# Nanobody edits against a bacterial histidine phosphatase family protein

The target was a histidine phosphatase family protein from bacteria.

Target sequence: MKRLILMRHAKSSWRDVSLSDFQRPLNKRGMRDAPEMGRRLHRRRLIPDRILSSSAERAWSTALLVAVETGFPVERIETRERLYLASGKTLLEAVQGTDEGCDTLLLVAHNPGITELSNRLGDARTDNLPTAAQHAIDLPVEHWREVATEMGKTLFLDWPKNDPGL

Starting nanobody (numbered sequentially, not by an antibody scheme): QVQLQESGGGLVQAGGSLRLSCAGSGRTSSRFLTAWFRQAPGKEREFVSSIFIEDNVPVYRDSVKGRFTIARDNAANAVYLQMNSLKPEDTAVYYCAATRGGSSRFYWGQGTQVTVSS

All structures and binding outcomes described here were predicted computationally rather than measured.

## 1. Valine 57 to alanine

With the starting nanobody as the reference, valine 57 in its CDR2 loop was changed to alanine. The reference had no reliable placement on the target, so Val57 had no assignable contacts. Predicted binding was unchanged. The variant's placement was equally uncertain, and the edit was not kept.

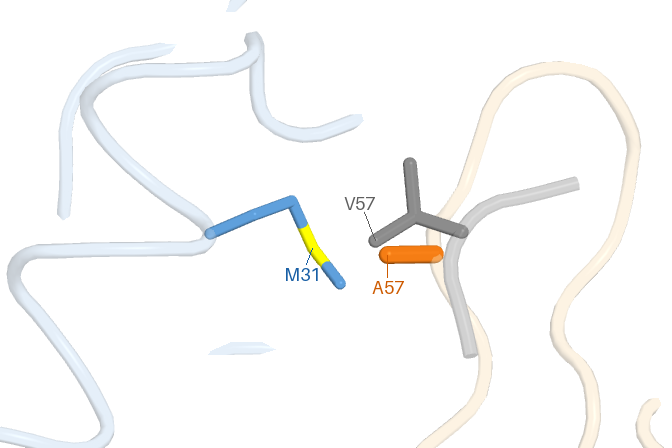
Valine 57 to alanine is shown with target Met31, with the old side chain gray, the new one orange and target residues blue. These views use one predicted model apiece and draw its polar contacts as dashes; the text follows the consensus of the predictions, so the two can differ.

## 2. Aspartate 55 to phenylalanine and threonine 99 to leucine

Binder aspartate 55 (CDR2) became phenylalanine and threonine 99 (CDR3) became leucine; neither original residue had a dependable partner. Predicted affinity stayed about level. The added hydrophobic surface produced no well-defined complex, and both edits were dropped.

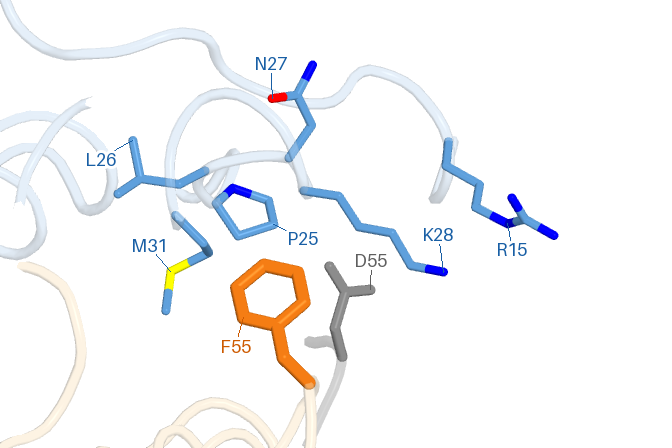
Aspartate 55 to phenylalanine is shown with target Arg15, Pro25, Leu26 and Met31.

## 3. Glycine 102 to phenylalanine

Binder glycine 102, in CDR3 and without established contacts, was changed to phenylalanine. Predicted binding was reduced, so the reference stood. The loop may have needed glycine's flexibility, although neither complex was certain enough to show a cause.

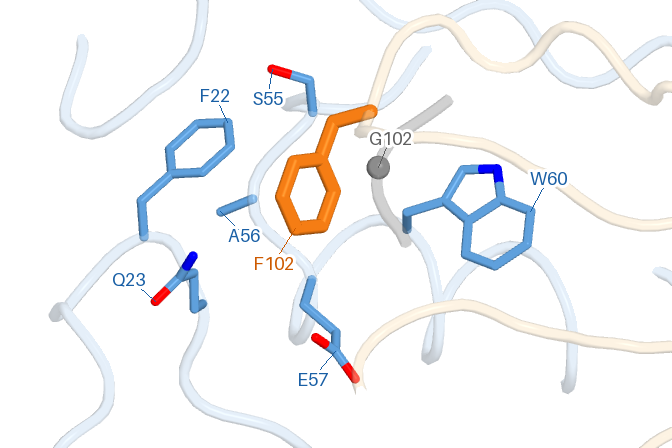
Glycine 102 to phenylalanine is shown with target Phe22, Ser55, Glu57 and Trp60.

## 4. Serine 104 to alanine

The edit of serine 104 to alanine removed a CDR3 hydroxyl whose partners were unknown. It made no appreciable difference to predicted affinity and was set aside. The binding mode remained unresolved.

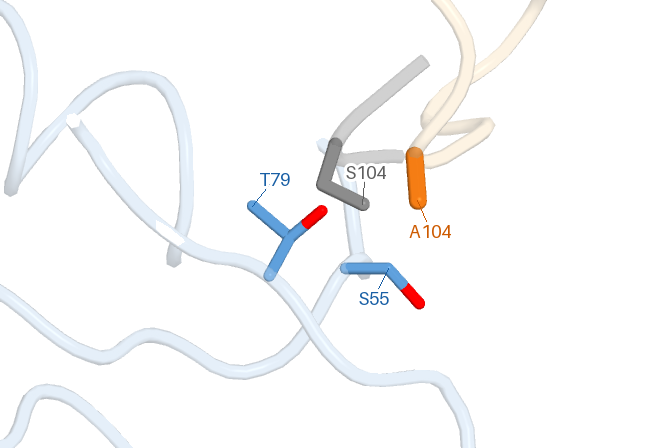
Serine 104 to alanine is shown with target Ser55 and Thr79, with the old binder laid onto the new pose.

## 5. Valine 59 to leucine and glycine 102 to alanine

Binder valine 59 (CDR2) was changed to leucine and glycine 102 (CDR3) to alanine. Neither could be located reliably against the target. The variant was expected to be a weaker binder and was discarded. It also lacked a dependable pose, and although the result echoed trial 3, either edit could have been responsible.

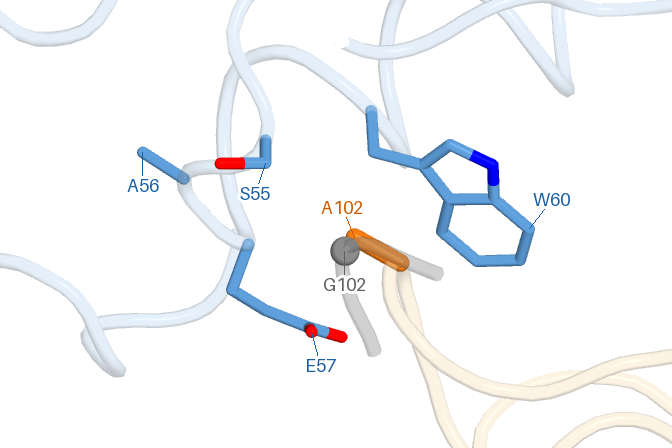
Glycine 102 to alanine is shown with target Ser55, Ala56, Glu57 and Trp60.

## 6. Leucine 33 to isoleucine

In CDR1, leucine 33, which had no defined contacts, was changed to isoleucine. Predicted binding was essentially unchanged, and the reference was retained. Rearranging the branching of this hydrophobic side chain left the complex ill defined.

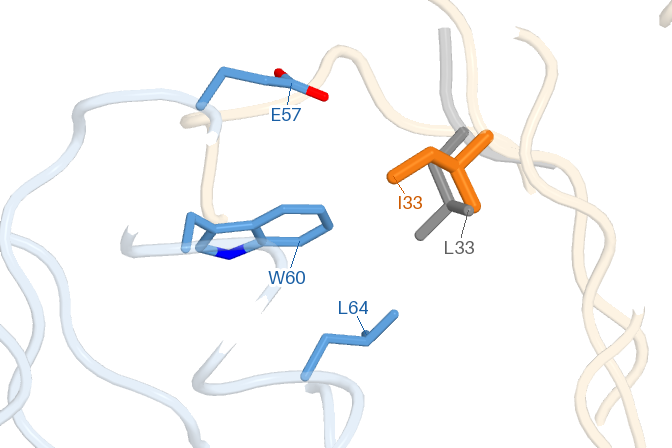
Leucine 33 to isoleucine is shown with target Glu57, Trp60 and Leu64.

## 7. Leucine 33 to threonine

Binder leucine 33, still without an assignable partner, was changed to threonine. Predicted affinity increased greatly, and this variant became the reference.

The nanobody now had a credible pose, yet Thr33 only grazed target Glu57, so its own contacts did not explain the gain. Isoleucine shares threonine's beta branching and had not helped, which suggested that smaller size or greater polarity mattered. A compact residue may have let the neighboring loops settle against the target helix bearing Glu57 and Trp60.

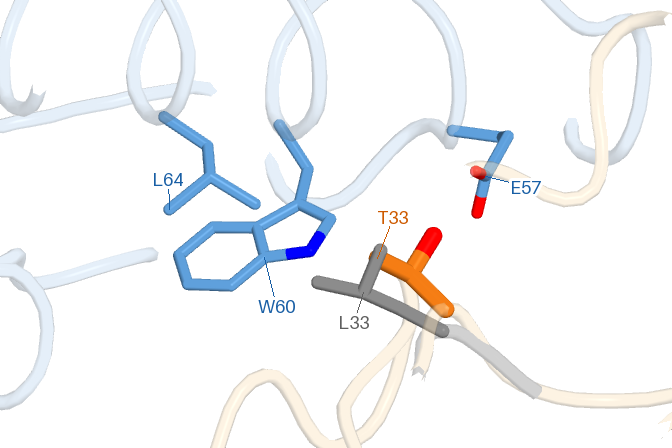
Leucine 33 to threonine is shown with target Glu57, Trp60 and Leu64.

## 8. Glycine 101 to leucine

Glycine 101 in CDR3, whose backbone formed a hydrogen bond with target Glu57, was changed to leucine. Predicted affinity was lower, and the edit was rejected.

Leu101 lay against target Leu19 and Glu57, and the pose shifted. The backbone of binder Gly102 lost its hydrogen bond to target Ser55 and bonded to Glu57 instead. Binder Glu54 left target Pro25, binder Phe106 left target Glu75, and binder Asp62 came close to the similarly charged target Glu69. The disruption probably outweighed the new packing.

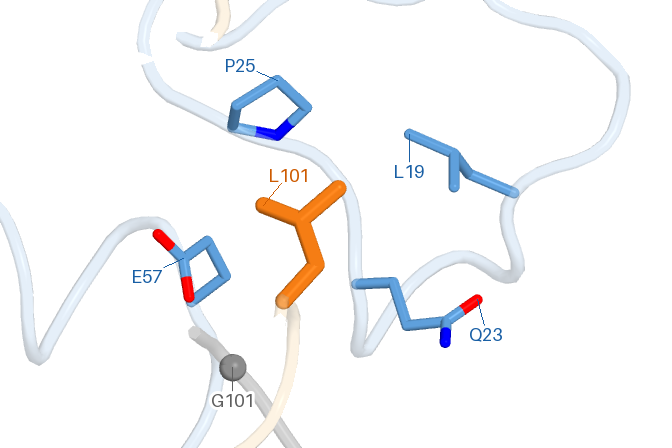
Glycine 101 to leucine is shown with target Leu19, Gln23, Pro25 and Glu57, with the old binder laid onto the new pose.

## 9. Valine 57 to alanine with Thr33 present

The edit of valine 57 to alanine was repeated on the current reference, in which this CDR2 residue packed against Met31 on a target helix. Predicted binding was sharply reduced, and valine was retained.

Ala57 scarcely reached Met31, and binder Ser104 lost contact with target Trp60. Valine's methyl groups apparently supplied important hydrophobic packing against the methionine. The same edit had probably been neutral in trial 1 because there was no settled interface to disturb.

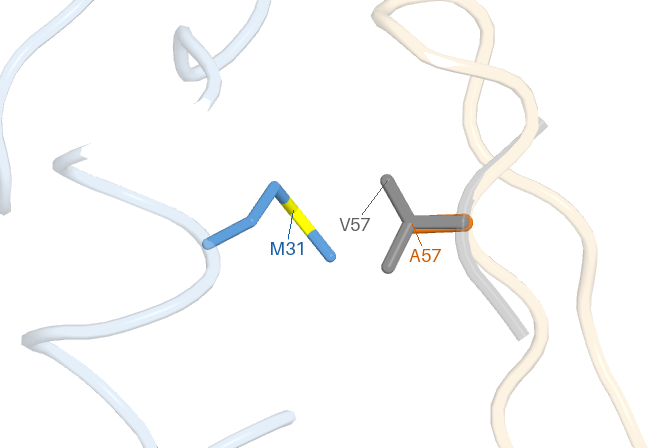
Valine 57 to alanine is shown with target Met31.

## 10. Glutamate 54 to serine and aspartate 55 to asparagine

In CDR2, glutamate 54 was changed to serine and aspartate 55 to asparagine. Glu54 had rested on target Pro25, while Asp55 had formed a salt bridge with target Arg15. Predicted binding was improved, and both edits entered the reference.

In a shifted pose, Ser54 packed against target Glu57 and formed a hydrogen bond with it. Asn55 lay on target Pro25 and bonded to the backbone of Leu26 in the same loop. Binder Phe47 and Phe52 gained packing against target Val74 and Trp60, respectively. The Gly102 backbone exchanged target Ser55 for Thr79, while the binder's Gly101 bond to Glu57 and Ser104 contact with Trp60 were lost.

Neutral hydrogen-bond donors plausibly suited a surface presenting a carboxylate and exposed backbone better than acidic residues had, even at the cost of a salt bridge. Neither edit could be credited alone.

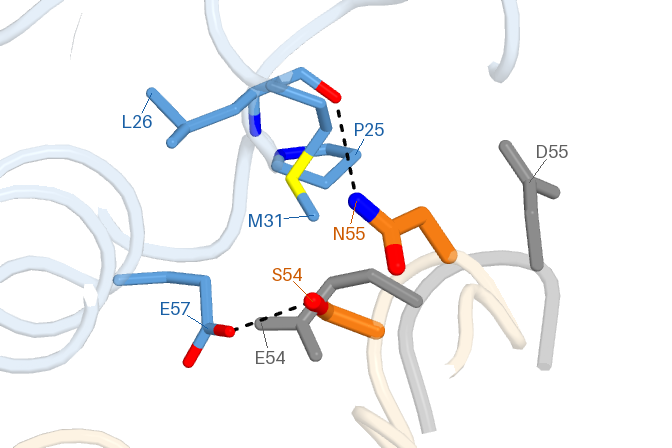
Glutamate 54 to serine and aspartate 55 to asparagine are shown with target Pro25, Leu26, Met31 and Glu57, with the old binder laid onto the new pose.

## 11. Threonine 99 to valine

Threonine 99 in CDR3, which sat against target Trp60, was changed to valine. The resulting nanobody was expected to be a stronger binder and replaced the reference.

Val99 kept the Trp60 contact. Binder Asn55 also reached target Met31, and the binder's Ser103 backbone formed a hydrogen bond with Trp60, although framework Phe47 and Trp108 parted from target Val74 and Glu75, respectively. Exchanging a hydroxyl for a methyl likely gave the indole ring a less polar neighbor of nearly the same shape. Leucine here, in trial 2, had been paired with another edit in an unresolved complex and offered little comparison.

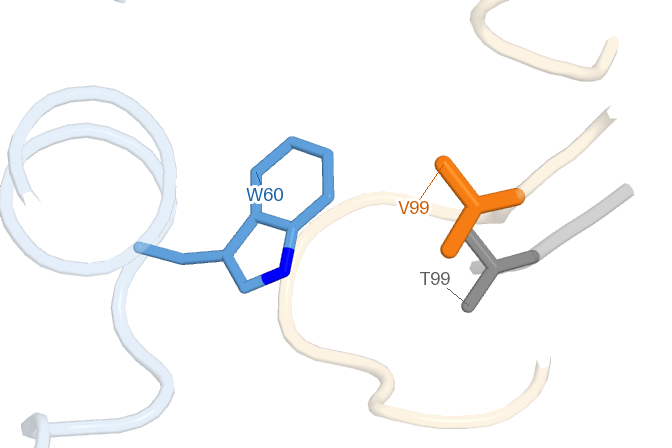
Threonine 99 to valine is shown with target Trp60.

## 12. Glycine 101 to leucine and phenylalanine 106 to tryptophan

In CDR3, glycine 101 was changed to leucine and phenylalanine 106 to tryptophan. Gly101 had only brushed target Glu57 and Trp60, whereas Phe106 had packed against target Val74 and Glu75. Predicted affinity held roughly steady, so neither edit was adopted.

Leu101 contacted target Phe22, Gln23 and Glu57, and Trp106 added Trp60 to the existing partners. Binder Thr33, Phe37 and Phe47 gained packing as well. However, the backbone hydrogen bonds of binder Gly102 and Ser103 disappeared, along with the Asn55 contact with target Met31. Gains and losses may have cancelled, but the effect of tryptophan was not isolated.

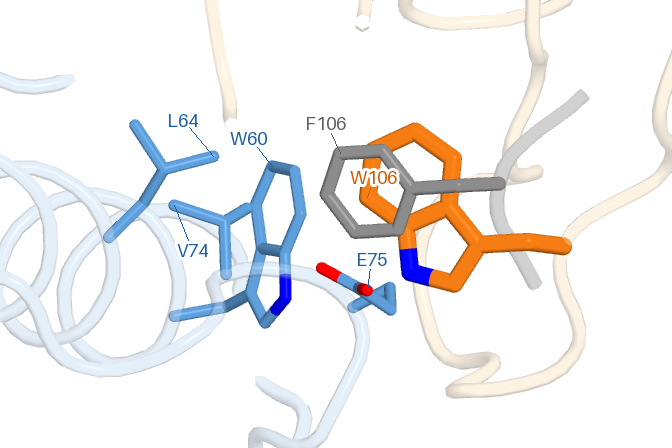
Phenylalanine 106 to tryptophan is shown with target Trp60, Leu64, Val74 and Glu75.

## 13. Serine 54 to asparagine and arginine 100 to threonine

Binder serine 54 (CDR2), hydrogen-bonded to target Glu57, was changed to asparagine, and arginine 100 (CDR3), in marginal contact with target Trp60, to threonine. Predicted affinity decreased, leaving the reference in place.

Asn54 abandoned Glu57 for target Leu19, Pro25 and the Gln23 backbone, while Thr100 found no consistent partner. Binder Thr33 gained contact with Trp60, but Asn55 left target Met31 and the Gly102 and Ser103 backbone bonds were again lost. Giving up the Glu57 bond or removing a positive charge near this acidic residue could each have contributed.

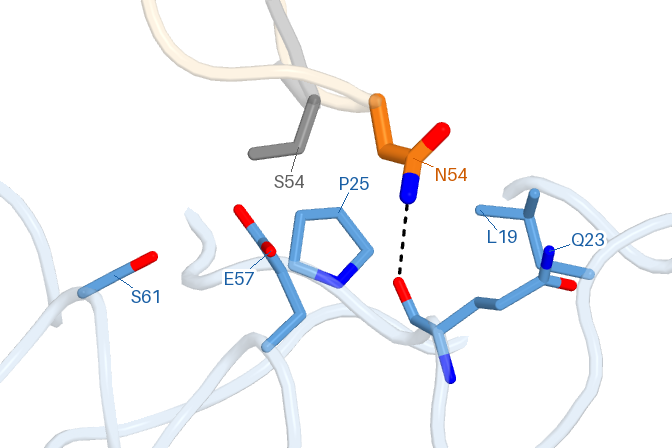
Serine 54 to asparagine is shown with target Leu19, Gln23, Pro25 and Glu57.

## 14. Serine 30 to aspartate and glycine 101 to leucine

Binder serine 30 (CDR1) was changed to aspartate and glycine 101 (CDR3) to leucine. Ser30 had no persistent target contact, and Gly101 lightly touched target Glu57 and Trp60. Predicted affinity was much lower, and neither edit was carried forward.

Asp30 also stayed clear of the target, while Leu101 packed against target Phe22 and Glu57. Binder Thr33, Phe47 and Val59 gained contacts, but the salt bridge between framework Arg45 and target Glu75 broke. The binder's Asn55 contact with Met31 and Gly102 bond to Thr79 also vanished. Leucine may again have displaced CDR3, with the added negative charge possibly compounding the loss.

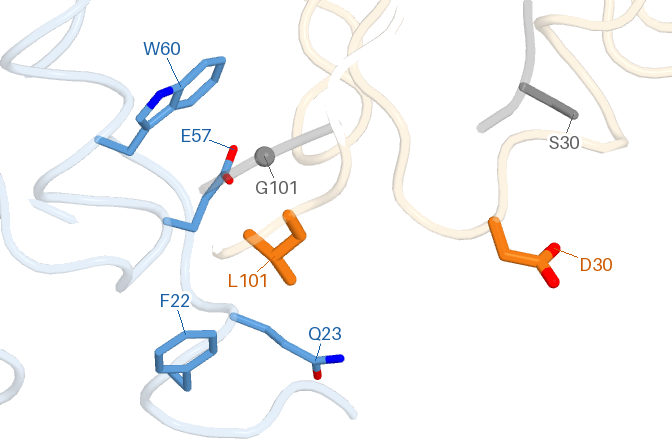
Glycine 101 to leucine and serine 30 to aspartate are shown with target Phe22, Gln23, Glu57 and Trp60.

## 15. Serine 54 to valine and glycine 102 to tyrosine

Binder serine 54 (CDR2) was changed to valine and glycine 102 (CDR3) to tyrosine. Ser54 had been hydrogen-bonded to target Glu57, and the Gly102 backbone to Thr79 on a target strand. This variant was expected to be a far weaker binder and was not kept.

Val54 rested on target Pro25 and Tyr102 on target Phe22, and both hydrogen bonds were gone. So were the Arg45 salt bridge, the Asn55 contact with target Met31 and the Ser103 bond to target Trp60. Valine lacks a hydroxyl to offer Glu57, and tyrosine may have crowded the loop, but their contributions could not be separated.

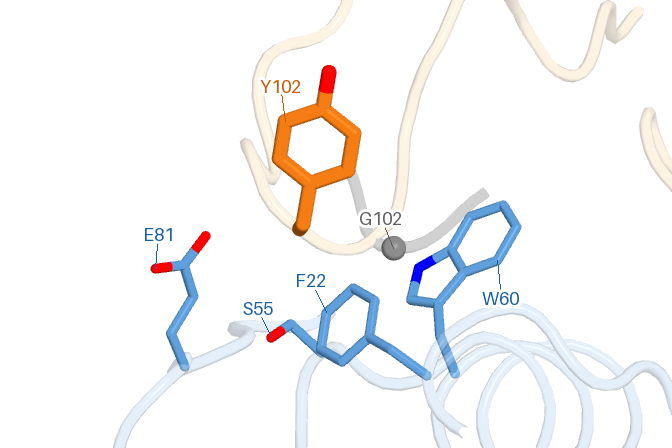
Glycine 102 to tyrosine is shown with target Phe22, Ser55, Trp60 and Glu81.

## Overall best design and target preferences

The best design came from trial 11 and carried leucine 33 to threonine, glutamate 54 to serine, aspartate 55 to asparagine and threonine 99 to valine. Its interface was modelled with confidence, and its predicted affinity was far higher than that of the starting nanobody.

Final sequence: QVQLQESGGGLVQAGGSLRLSCAGSGRTSSRFTTAWFRQAPGKEREFVSSIFISNNVPVYRDSVKGRFTIARDNAANAVYLQMNSLKPEDTAVYYCAAVRGGSSRFYWGQGTQVTVSS

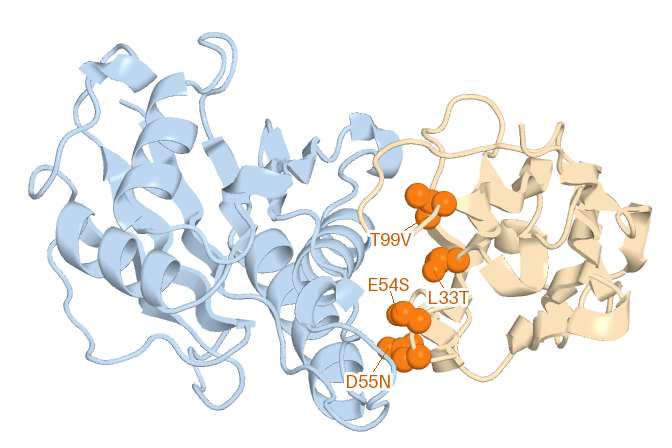
The whole final complex is shown with the target pale blue, the binder pale orange and side chains that differ from the start as orange spheres.

The predictions favored hydrophobic side chains over the target's helical surface. Binder Phe52 covered target Met31, Trp60, Ser61, Leu64 and Leu65, flanked by binder Val57 on Met31, Val59 on Leu65 and Val99 on Trp60. Framework Phe47 met target Val68, framework Phe37 met Val74, and CDR3 Phe106 met Val74 and Glu75. Of these binder residues, only Val57 and Val99 were supported by single edits.

Around this patch, the predictions favored compact, neutral polar residues in the binder: threonine at 33, serine at 54 for target Glu57, and asparagine at 55 for the Leu26 backbone. Binder Arg45 supplied a countercharge for target Glu75. CDR3 made hydrogen bonds through the Gly102 backbone to target Thr79, the Ser103 backbone to Trp60, and Ser104 to the Ile77 backbone, and it fared best with glycine at both 101 and 102.

The predictions argued against leucine or isoleucine at binder position 33, alanine at 57 and bulky residues at 101 or 102. Less certainly, since these came from paired edits, they disfavored acidic residues at 54 and 55 and the replacement of Ser54. Extra packing did not raise predicted affinity when it came at the expense of the CDR3 backbone hydrogen bonds.